The binder covered a surface of the replication terminator protein from Thomclasavelia's genus-mates only insofar as shown here: the exposed edge of a β-strand and the largely hydrophobic helical face beside it. The target, more precisely, was this Thomasclavelia sequence, which may be one domain of the protein: MKMEAKYTRSILDINNGSIVKLIDEELKKVMVNMFDEGTDDKARTLTVKLTFIPKNDKKEMSVKPVITSKLSPKKSEEIHLFNQVQYDKDTGEVTGFRLQEFTGVVAGQLDLSGDVAEPTQPVCIEIKPKEK

The starting design was a 72-residue minibinder: RRFRFRELFPLFRDPPFLELAKKYFIDVDVEKDPNGSITITLKFRINDVSDASEVIFILSKVLDAVLEFISQ

A model of the two together, with the target as the first chain:
């Protein structure tokens, strides 16, 4: 909030402006998402939902704010992985997958020779198949 | 009961508000339940660096109009 603005009867003043703060915080998320070079230029959505609930024979009122946003997902370049399928020697059934970063170095060469990829060691991830 | 965008007629007769509404609004829905609860849902389209102050201004105007209509 910039200068002290006098809006003396706005419901937005209640609870020390907590609803405005929630809106500001959610818009901050939208702004970060919009300026992220990895996201598209499509419009984002902000939704402000205020529910006013009378209580205690209308002598009281509850205000429930829900502020949400729909952001664009961060798009990244396609990530290339080498997949080494693991097999059971006896049955030939797949027992798992070994995923390795595709760094431009042949993955088997890294595993067999123990050589280090020039910048870093490729990350290797073992994945077990779903239960069968 | 639901209030449609047109039912906030005073807002539509304000050209500065109408221009902001066209720029940012996707939808406004005002529902009044039989138990007396009132739910106001505003959906905004955010295309660029603008901005919380305009969203808050629109929200404030909608709330003022709704409260004025139901308090008469």
């Amino acid at each position: 909030m910039k200068m002290e603005a006098k809006y003396t009867r706005s419901i937005l003043d209640i609870n020390n402006g907590s609803i405005v703060k929630l809106i500001d915080e959610e818009l901050k998320k939208v702004m970060v998402n919009m300026f992220d070079e990895g996201t598209d230029d499509k419009a984002r959505t902000l939704t402000v939902k205020l529910t006013f609930i009378p209580k205690n024979d209308k002598k009281e009122m509850s205000v429930k704010p829900v502020i949400t946003s729909k952001l664009s997902p961060k798009k990244s370049e396609e990530i290339h992985l080498f997949n080494q399928v693991q097999y059971d020697k006896d049955t030939g059934e797949v027992t798992g997958f070994r995923l390795q970063e595709f760094t431009g170095v042949v993955a088997g060469q890294l595993d067999l020779s123990g050589d280090v990829a020039e910048p870093t060691q490729p990350v290797c991830i073992e994945i077990k198949p779903k239960e069968k | 009961r639901r209030f449609r965008f047109r039912e906030l007629f005073p807002l539509f007769r304000d050209p500065p508000f109408l221009e902001l509404a066209k720029k940012y609004f996707i939808d406004v829905d005002v529902e009044k339940d039989p138990n007396g609860s009132i739910t106001i849902t505003l959906k905004f389209r955010i295309n660029d660096v603008s901005d919380a102050s305009e969203v808050i201004f629109i929200l404030s105007k909608v709330l003022d109009a709704v409260l004025e209509f139901i308090s008469q």

All structures and binding outcomes described here were computational estimates, and none was measured.

At the start, the binder's third strand paired with the target's strand, with backbone hydrogen bonds joining binder I38, I40, L42, F44 and I46 to target F52, L50, V48, L46 and R44, respectively. The binder's third helix laid V49, V55, I56, L59 and L63 against the adjoining hydrophobic face. Each round edited the current lead, initially the starting design, and was judged against it.

Round 1 tried T41V+S53V. Binder T41, on the strand, grazed target T47, V48 and K49, while S53, on the helix, had no lasting contact. The pair was computed to be neutral and was not kept. V41 packed against target K49, but binder V55 lost target L27, so the changes may have offset each other.

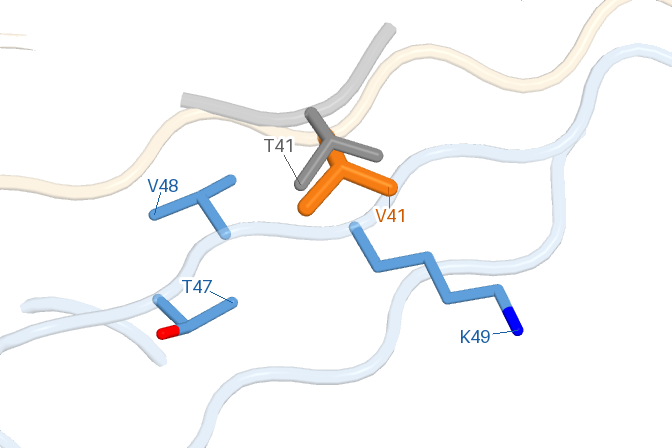
T41V is shown near target T47, V48 and K49, with the old side chain gray, the new one orange and target residues blue. Here and below, any dashes link polar atoms that lie close in one sampled model; the discussion ignores those that don't recur across predictions.

Round 2 made I46E at the end of the strand, where the isoleucine rested on target V30 and bonded through its backbone to target R44. By the model, the variant was far less likely to bind, and it was discarded. No reliable bound arrangement emerged. A charged carboxylate was probably costly to bury in this hydrophobic spot.

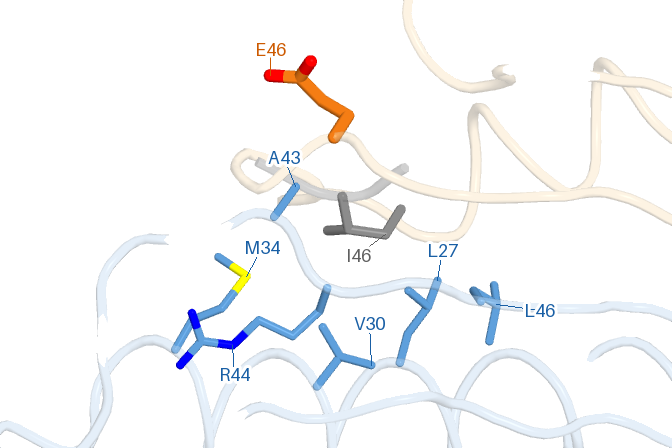
I46E is laid onto the earlier design's pose, near target V30, M34, R44 and L46.

In round 3, I38T replaced a strand residue whose backbone bonded to target F52. The modelled likelihood of binding hardly moved, and the lead stood. T38 kept the bond, and binder S37 gained contact with target I53. Both side chains are β-branched and suit a strand, which may have been enough here.

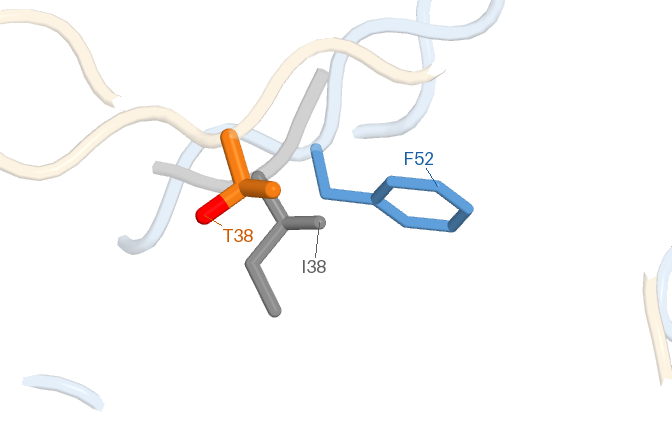
I38T is shown beside target F52.

Round 4 tested I46T, again changing the side chain that met target V30. The edit was computed to be unfavorable and was dropped. T46 retained the backbone bond to target R44 but lost V30, and binder V49 lost target F35, although binder N47 gained target A43. Together with I46E, this suggested that the position needed hydrophobic bulk as well as strand pairing.

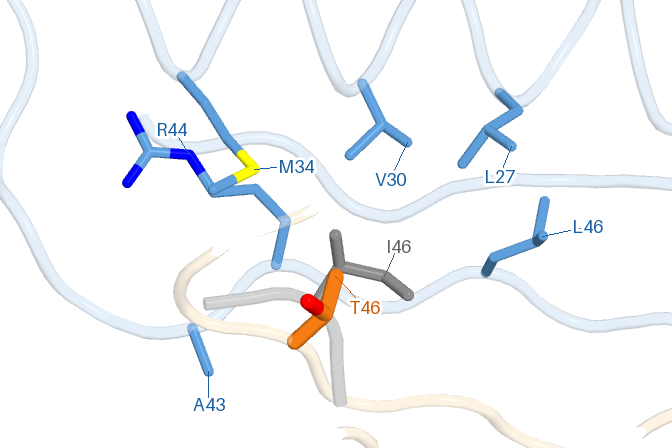
I46T is shown among target V30, M34, A43 and R44.

Round 5 introduced S50D on the helix, where serine only brushed target M31. The variant was about as likely to bind, by the model, and was not adopted. D50 found no regular partner, while binder N47 touched target A43. The charge presumably stayed exposed to water.

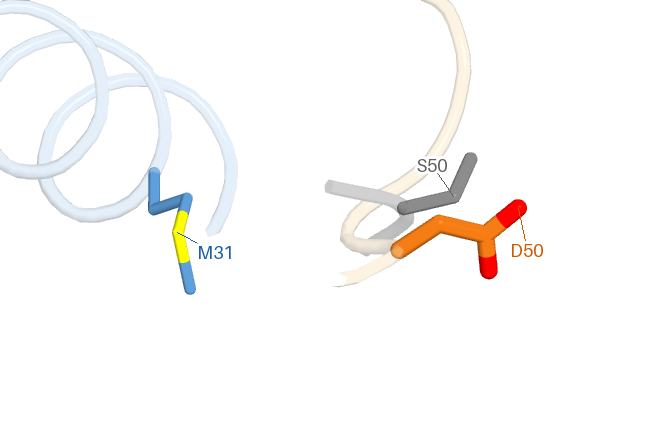
S50D is shown near target M31.

In round 6, L63Q changed a helix leucine that nestled against target I11, L12 and L50. The model rated binding less likely, so leucine stayed. Q63 instead touched and hydrogen-bonded to target S10, and binder V55 reached target L46. The long polar side chain apparently fitted this site poorly despite its new bond.

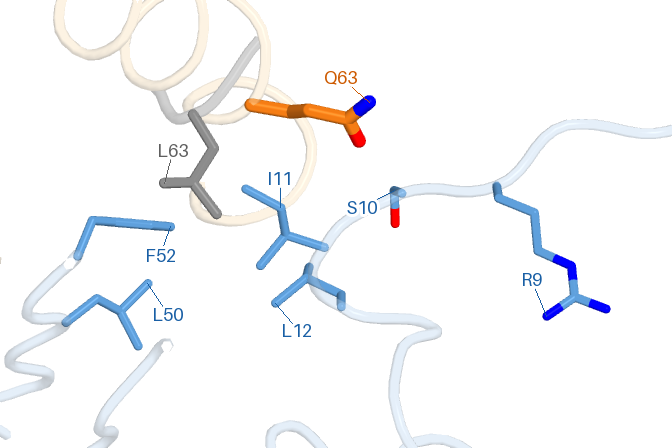
L63Q is shown with target S10, I11, L12 and L50.

Round 7 made V55S in a helix residue that leaned on target L27. The computed effect was negligible, leaving the lead unchanged. Serine gave up that contact, but binder I46 gained target L46 and binder V49 gained target M34. Nearby packing may have made up the loss.

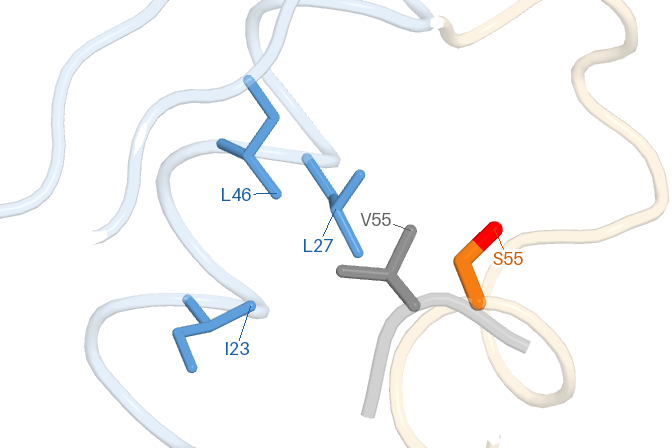
V55S is shown with target I23, L27 and L46.

Round 8 combined S37V+D51F. Binder S37, on the strand, skimmed target F52, I53 and P54, and D51, on the helix, had no persistent contact. Binding was predicted to be about equally likely, and neither edit was retained. V37 packed against target I53 and F51 against target L27, while binder I26 and I46 also gained contacts. However, binder V55 lost L27 and binder T39 lost its hydrogen bond to target T51, so the edits may simply have traded interactions.

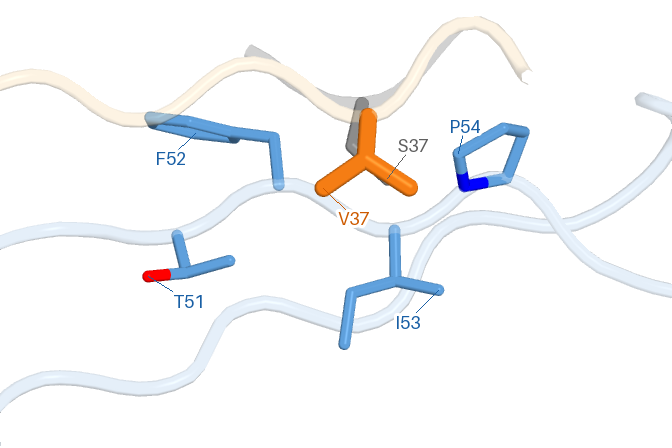
S37V is shown alongside target F52, I53 and P54.

In round 9, I40H altered a strand residue that paired with target L50 and lay against target F52. The edit was computed to be neutral and was set aside. Histidine preserved both interactions, while binder S37 and T39 added packing with target I53 and T51, respectively. Its ring seemed an adequate substitute beside the phenylalanine.

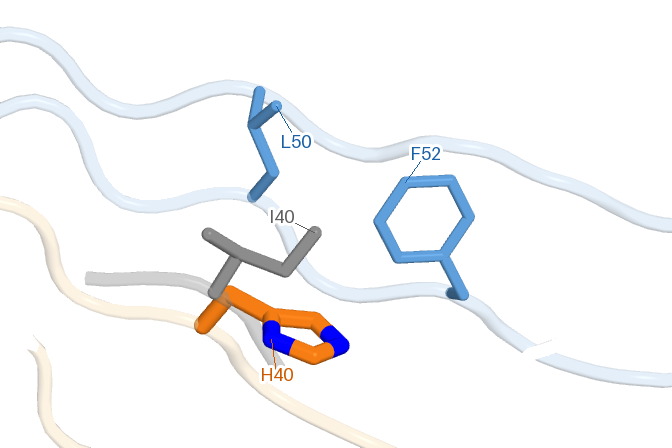
I40H is shown next to target L50 and F52.

Round 10 applied L63T to the leucine that contacted target I11, L12 and L50. This variant was more likely to bind, by the model, and became the current lead. T63 only lightly touched target I11, L50 and F52, and binder N47 gained target A43. These contacts did not explain the gain. Since glutamine had fared worse than leucine, threonine's compact shape was a more plausible reason than polarity alone.

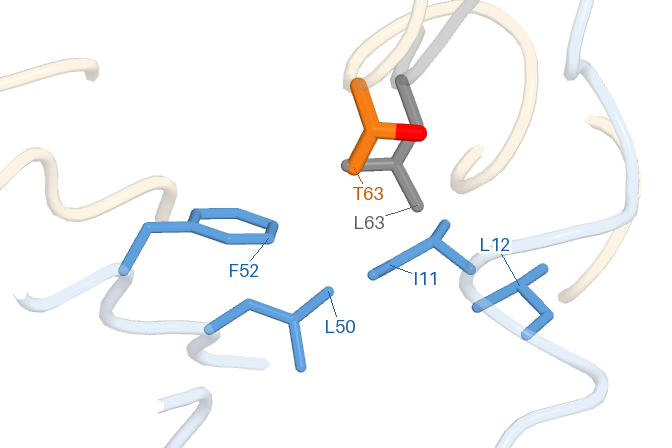
L63T is shown among target I11, L12, L50 and F52.

Round 11 added I56K+S60P to the helix. Binder I56 had rested against target V20, and S60 had scarcely reached target L12. The pair was computed to be favorable and was carried forward with L63T. K56 packed against target D24 and formed a salt bridge with it, while P60 settled on L12. Binder I40, V49 and A52 gained target L50, M34 and M31, respectively, whereas binder F44 and N47 lost packing with target L46 and A43. Lysine plausibly suited the acidic rim of the hydrophobic face, and proline offered a small nonpolar ring, though it often strains a helix. Neither edit was tested alone, so the credit could not be divided.

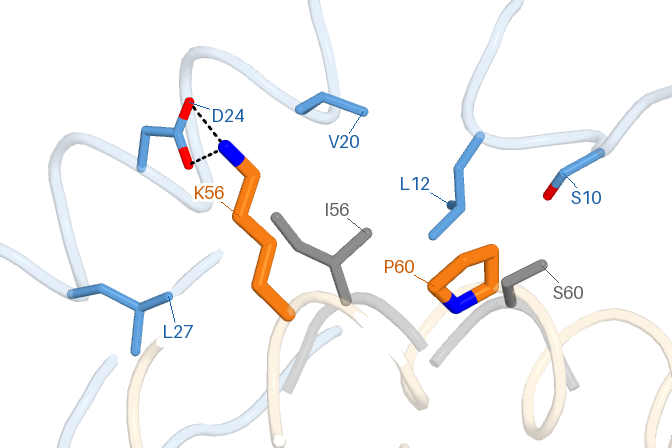
I56K+S60P is shown near target L12, V20 and D24, with the old binder laid onto the new pose.

Round 12 tried L42I+K43I on the strand. In the current lead, binder L42 paired with the backbone of target V48, and K43 lay on target T47. The model judged the variant less likely to bind, and it was rejected. I42 kept the backbone bond, and I43 contacted target T45. Binder F44, V55 and L59 gained packing, but I40, V49 and K56 lost theirs with target L50, M34 and D24, respectively. Either edit could have caused this redistribution.

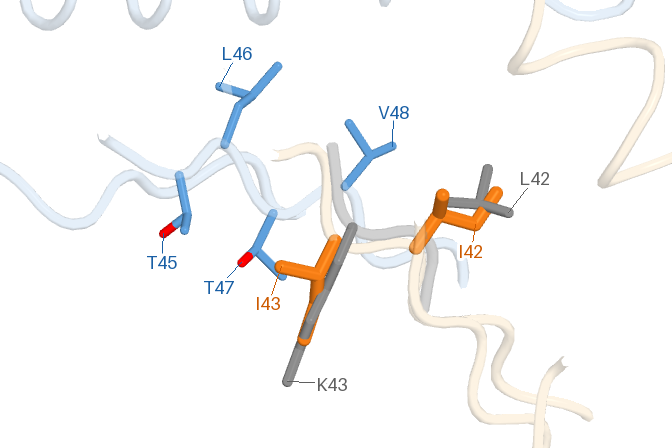
L42I+K43I is shown opposite target T45, L46, T47 and V48.

Round 13 paired L42I+V49P. Binder L42 bonded to target V48, while V49, early in the helix, sat against target M31, M34 and F35. The combination was computed to be unfavorable and was not kept. I42 held its bond, P49 retained M34 and F35 but not M31, and binder I40 lost its packing with target L50. The shared L42I edit was a suspect, but had not been isolated.

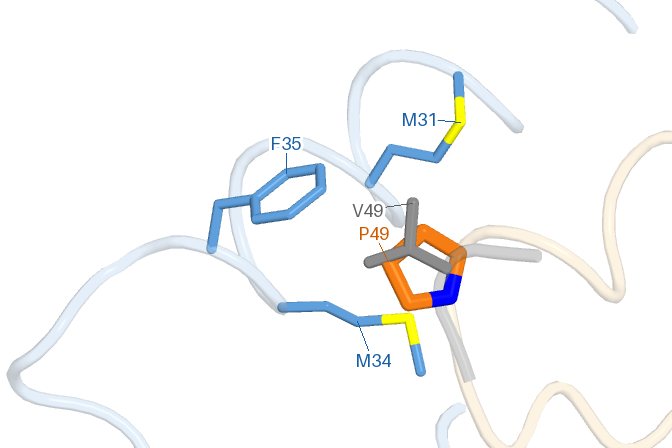
V49P is shown against target M31, M34 and F35.

In round 14, S37T+K43I changed the serine that skimmed target F52, I53 and P54 and the lysine that lay on target T47. Binding became less likely, by the model, and the lead stood. Both new residues made only glancing contact with the target strand, although binder T63 gained target I11. Lost packing against T47 was one possible cause.

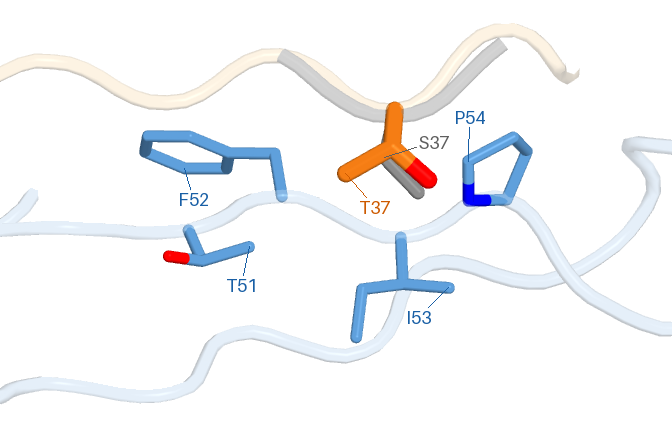
S37T is shown near target T51, F52, I53 and P54.

Round 15 tested S37T alone, at the same loose contact with target F52, I53 and P54. It was computed to make little difference and was left out. T37 still merely grazed that stretch. This pointed to K43I as the likely liability in the previous round, perhaps because lysine's longer, flexible chain reached target T47 more easily.

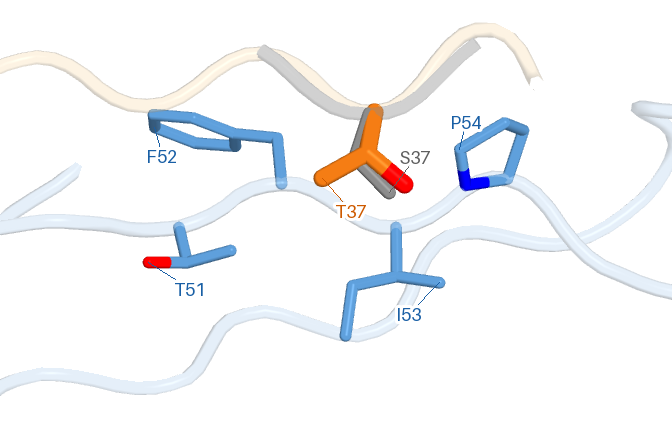
S37T is shown beside the target stretch from T51 to P54.

Round 16 isolated V49P, replacing the valine that met target M31, M34 and F35. By the model, binding was about as likely as before, and valine remained. P49 held M34 and F35, and binder L59 gained target L12. Proline is often tolerated near the start of a helix, and its ring probably preserved enough nonpolar contact.

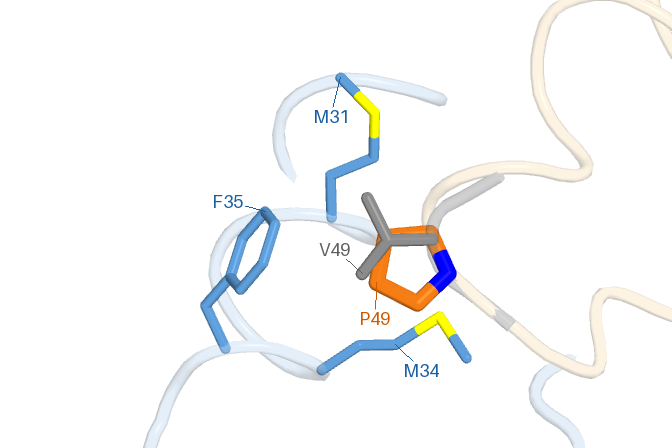
V49P is shown with target M31, M34 and F35.

Round 17 examined L42I by itself, at the residue paired with target V48. The edit was computed to be unfavorable and was discarded, as both combinations containing it had been. The backbone bond survived, and the contacts offered no explanation. Moving the side chain's branch closer to the backbone may have subtly disturbed its fit.

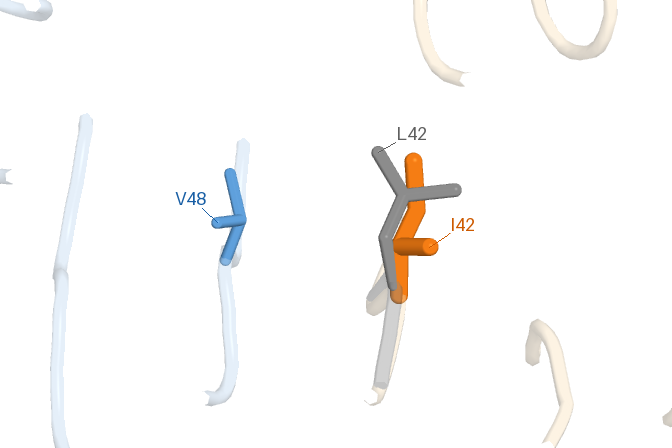
L42I is shown opposite target V48.

Round 18 reversed a charge on the strand with R45E, where arginine only brushed target R44. The variant was less likely to bind, by the model, and arginine was retained. E45 packed against target A43 without forming a salt bridge to R44, and binder V49 lost target M31 and M34. The edit may have shifted the nearby helix, and a neighbouring opposite charge was no guarantee of pairing.

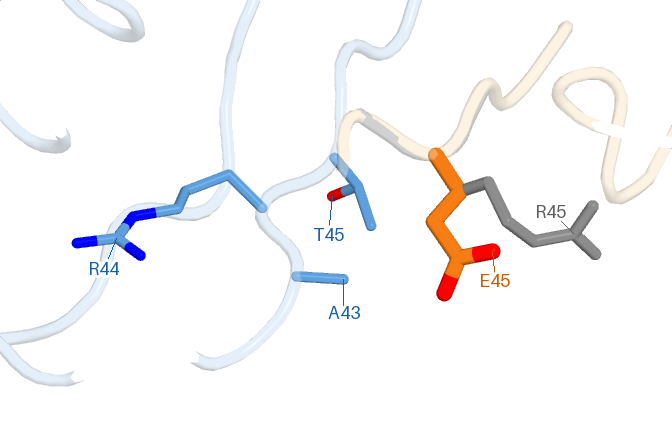
R45E is shown near target A43, R44 and T45.

Round 19 made I38V in the residue whose backbone bonded to target F52. The computed outcome was essentially unchanged, and the lead stood. V38 kept the bond, though binder A52 lost target M31 and binder D64 lost a hydrogen bond to the backbone of target I11. As with threonine, the backbone seemed to matter more here than the particular β-branched side chain.

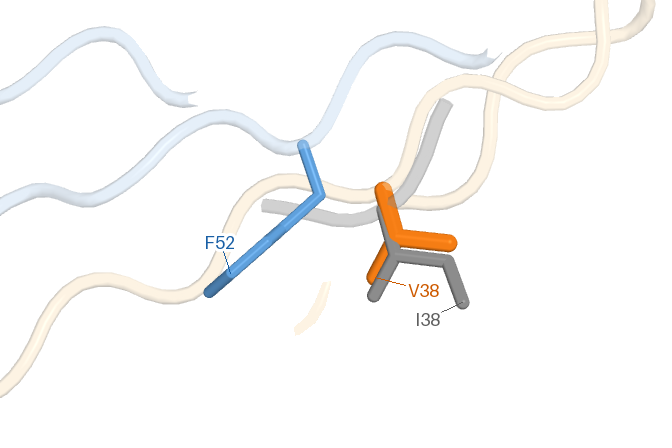
I38V is shown beside target F52.

The best design overall carried I56K+S60P+L63T. It had a confidently predicted interface and was more likely to bind than the starting design, by the model. Its sequence was: RRFRFRELFPLFRDPPFLELAKKYFIDVDVEKDPNGSITITLKFRINDVSDASEVKFILPKVTDAVLEFISQ

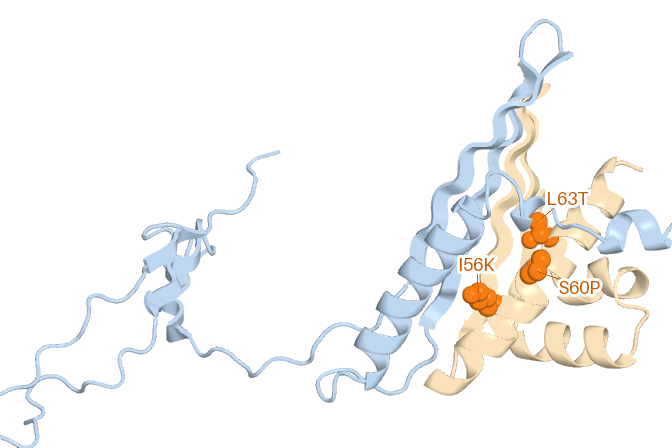
The whole final complex is shown with the target pale blue, the binder pale orange and the side chains that differ from the start as orange spheres.

For this target, the predictions favored a binder that paired its backbone with the exposed strand through positions 38, 40, 42, 44 and 46. Position 46 needed a hydrophobic side chain against target V30 and M34, with threonine unfavorable and glutamate much more so. Leucine was preferred to isoleucine at 42, arginine to glutamate at 45, and probably lysine to isoleucine at 43. Positions 37, 38 and 40 tolerated the replacements tried singly.

Along the binder's helix, the predictions favored a compact nonpolar residue at 49 against target M34 and F35. The best design also placed A52 on target M31, L59 on target I23 and V48, and L67 on target I11 and F52, with D64 hydrogen-bonding to target S10 and I11, although these positions were never varied. Lysine at 56, facing target D24, and proline at 60, against target L12, were favored as a pair. At 63, which also met L12 in the final complex, the model preferred a short threonine to leucine, and glutamine was the side chain to avoid.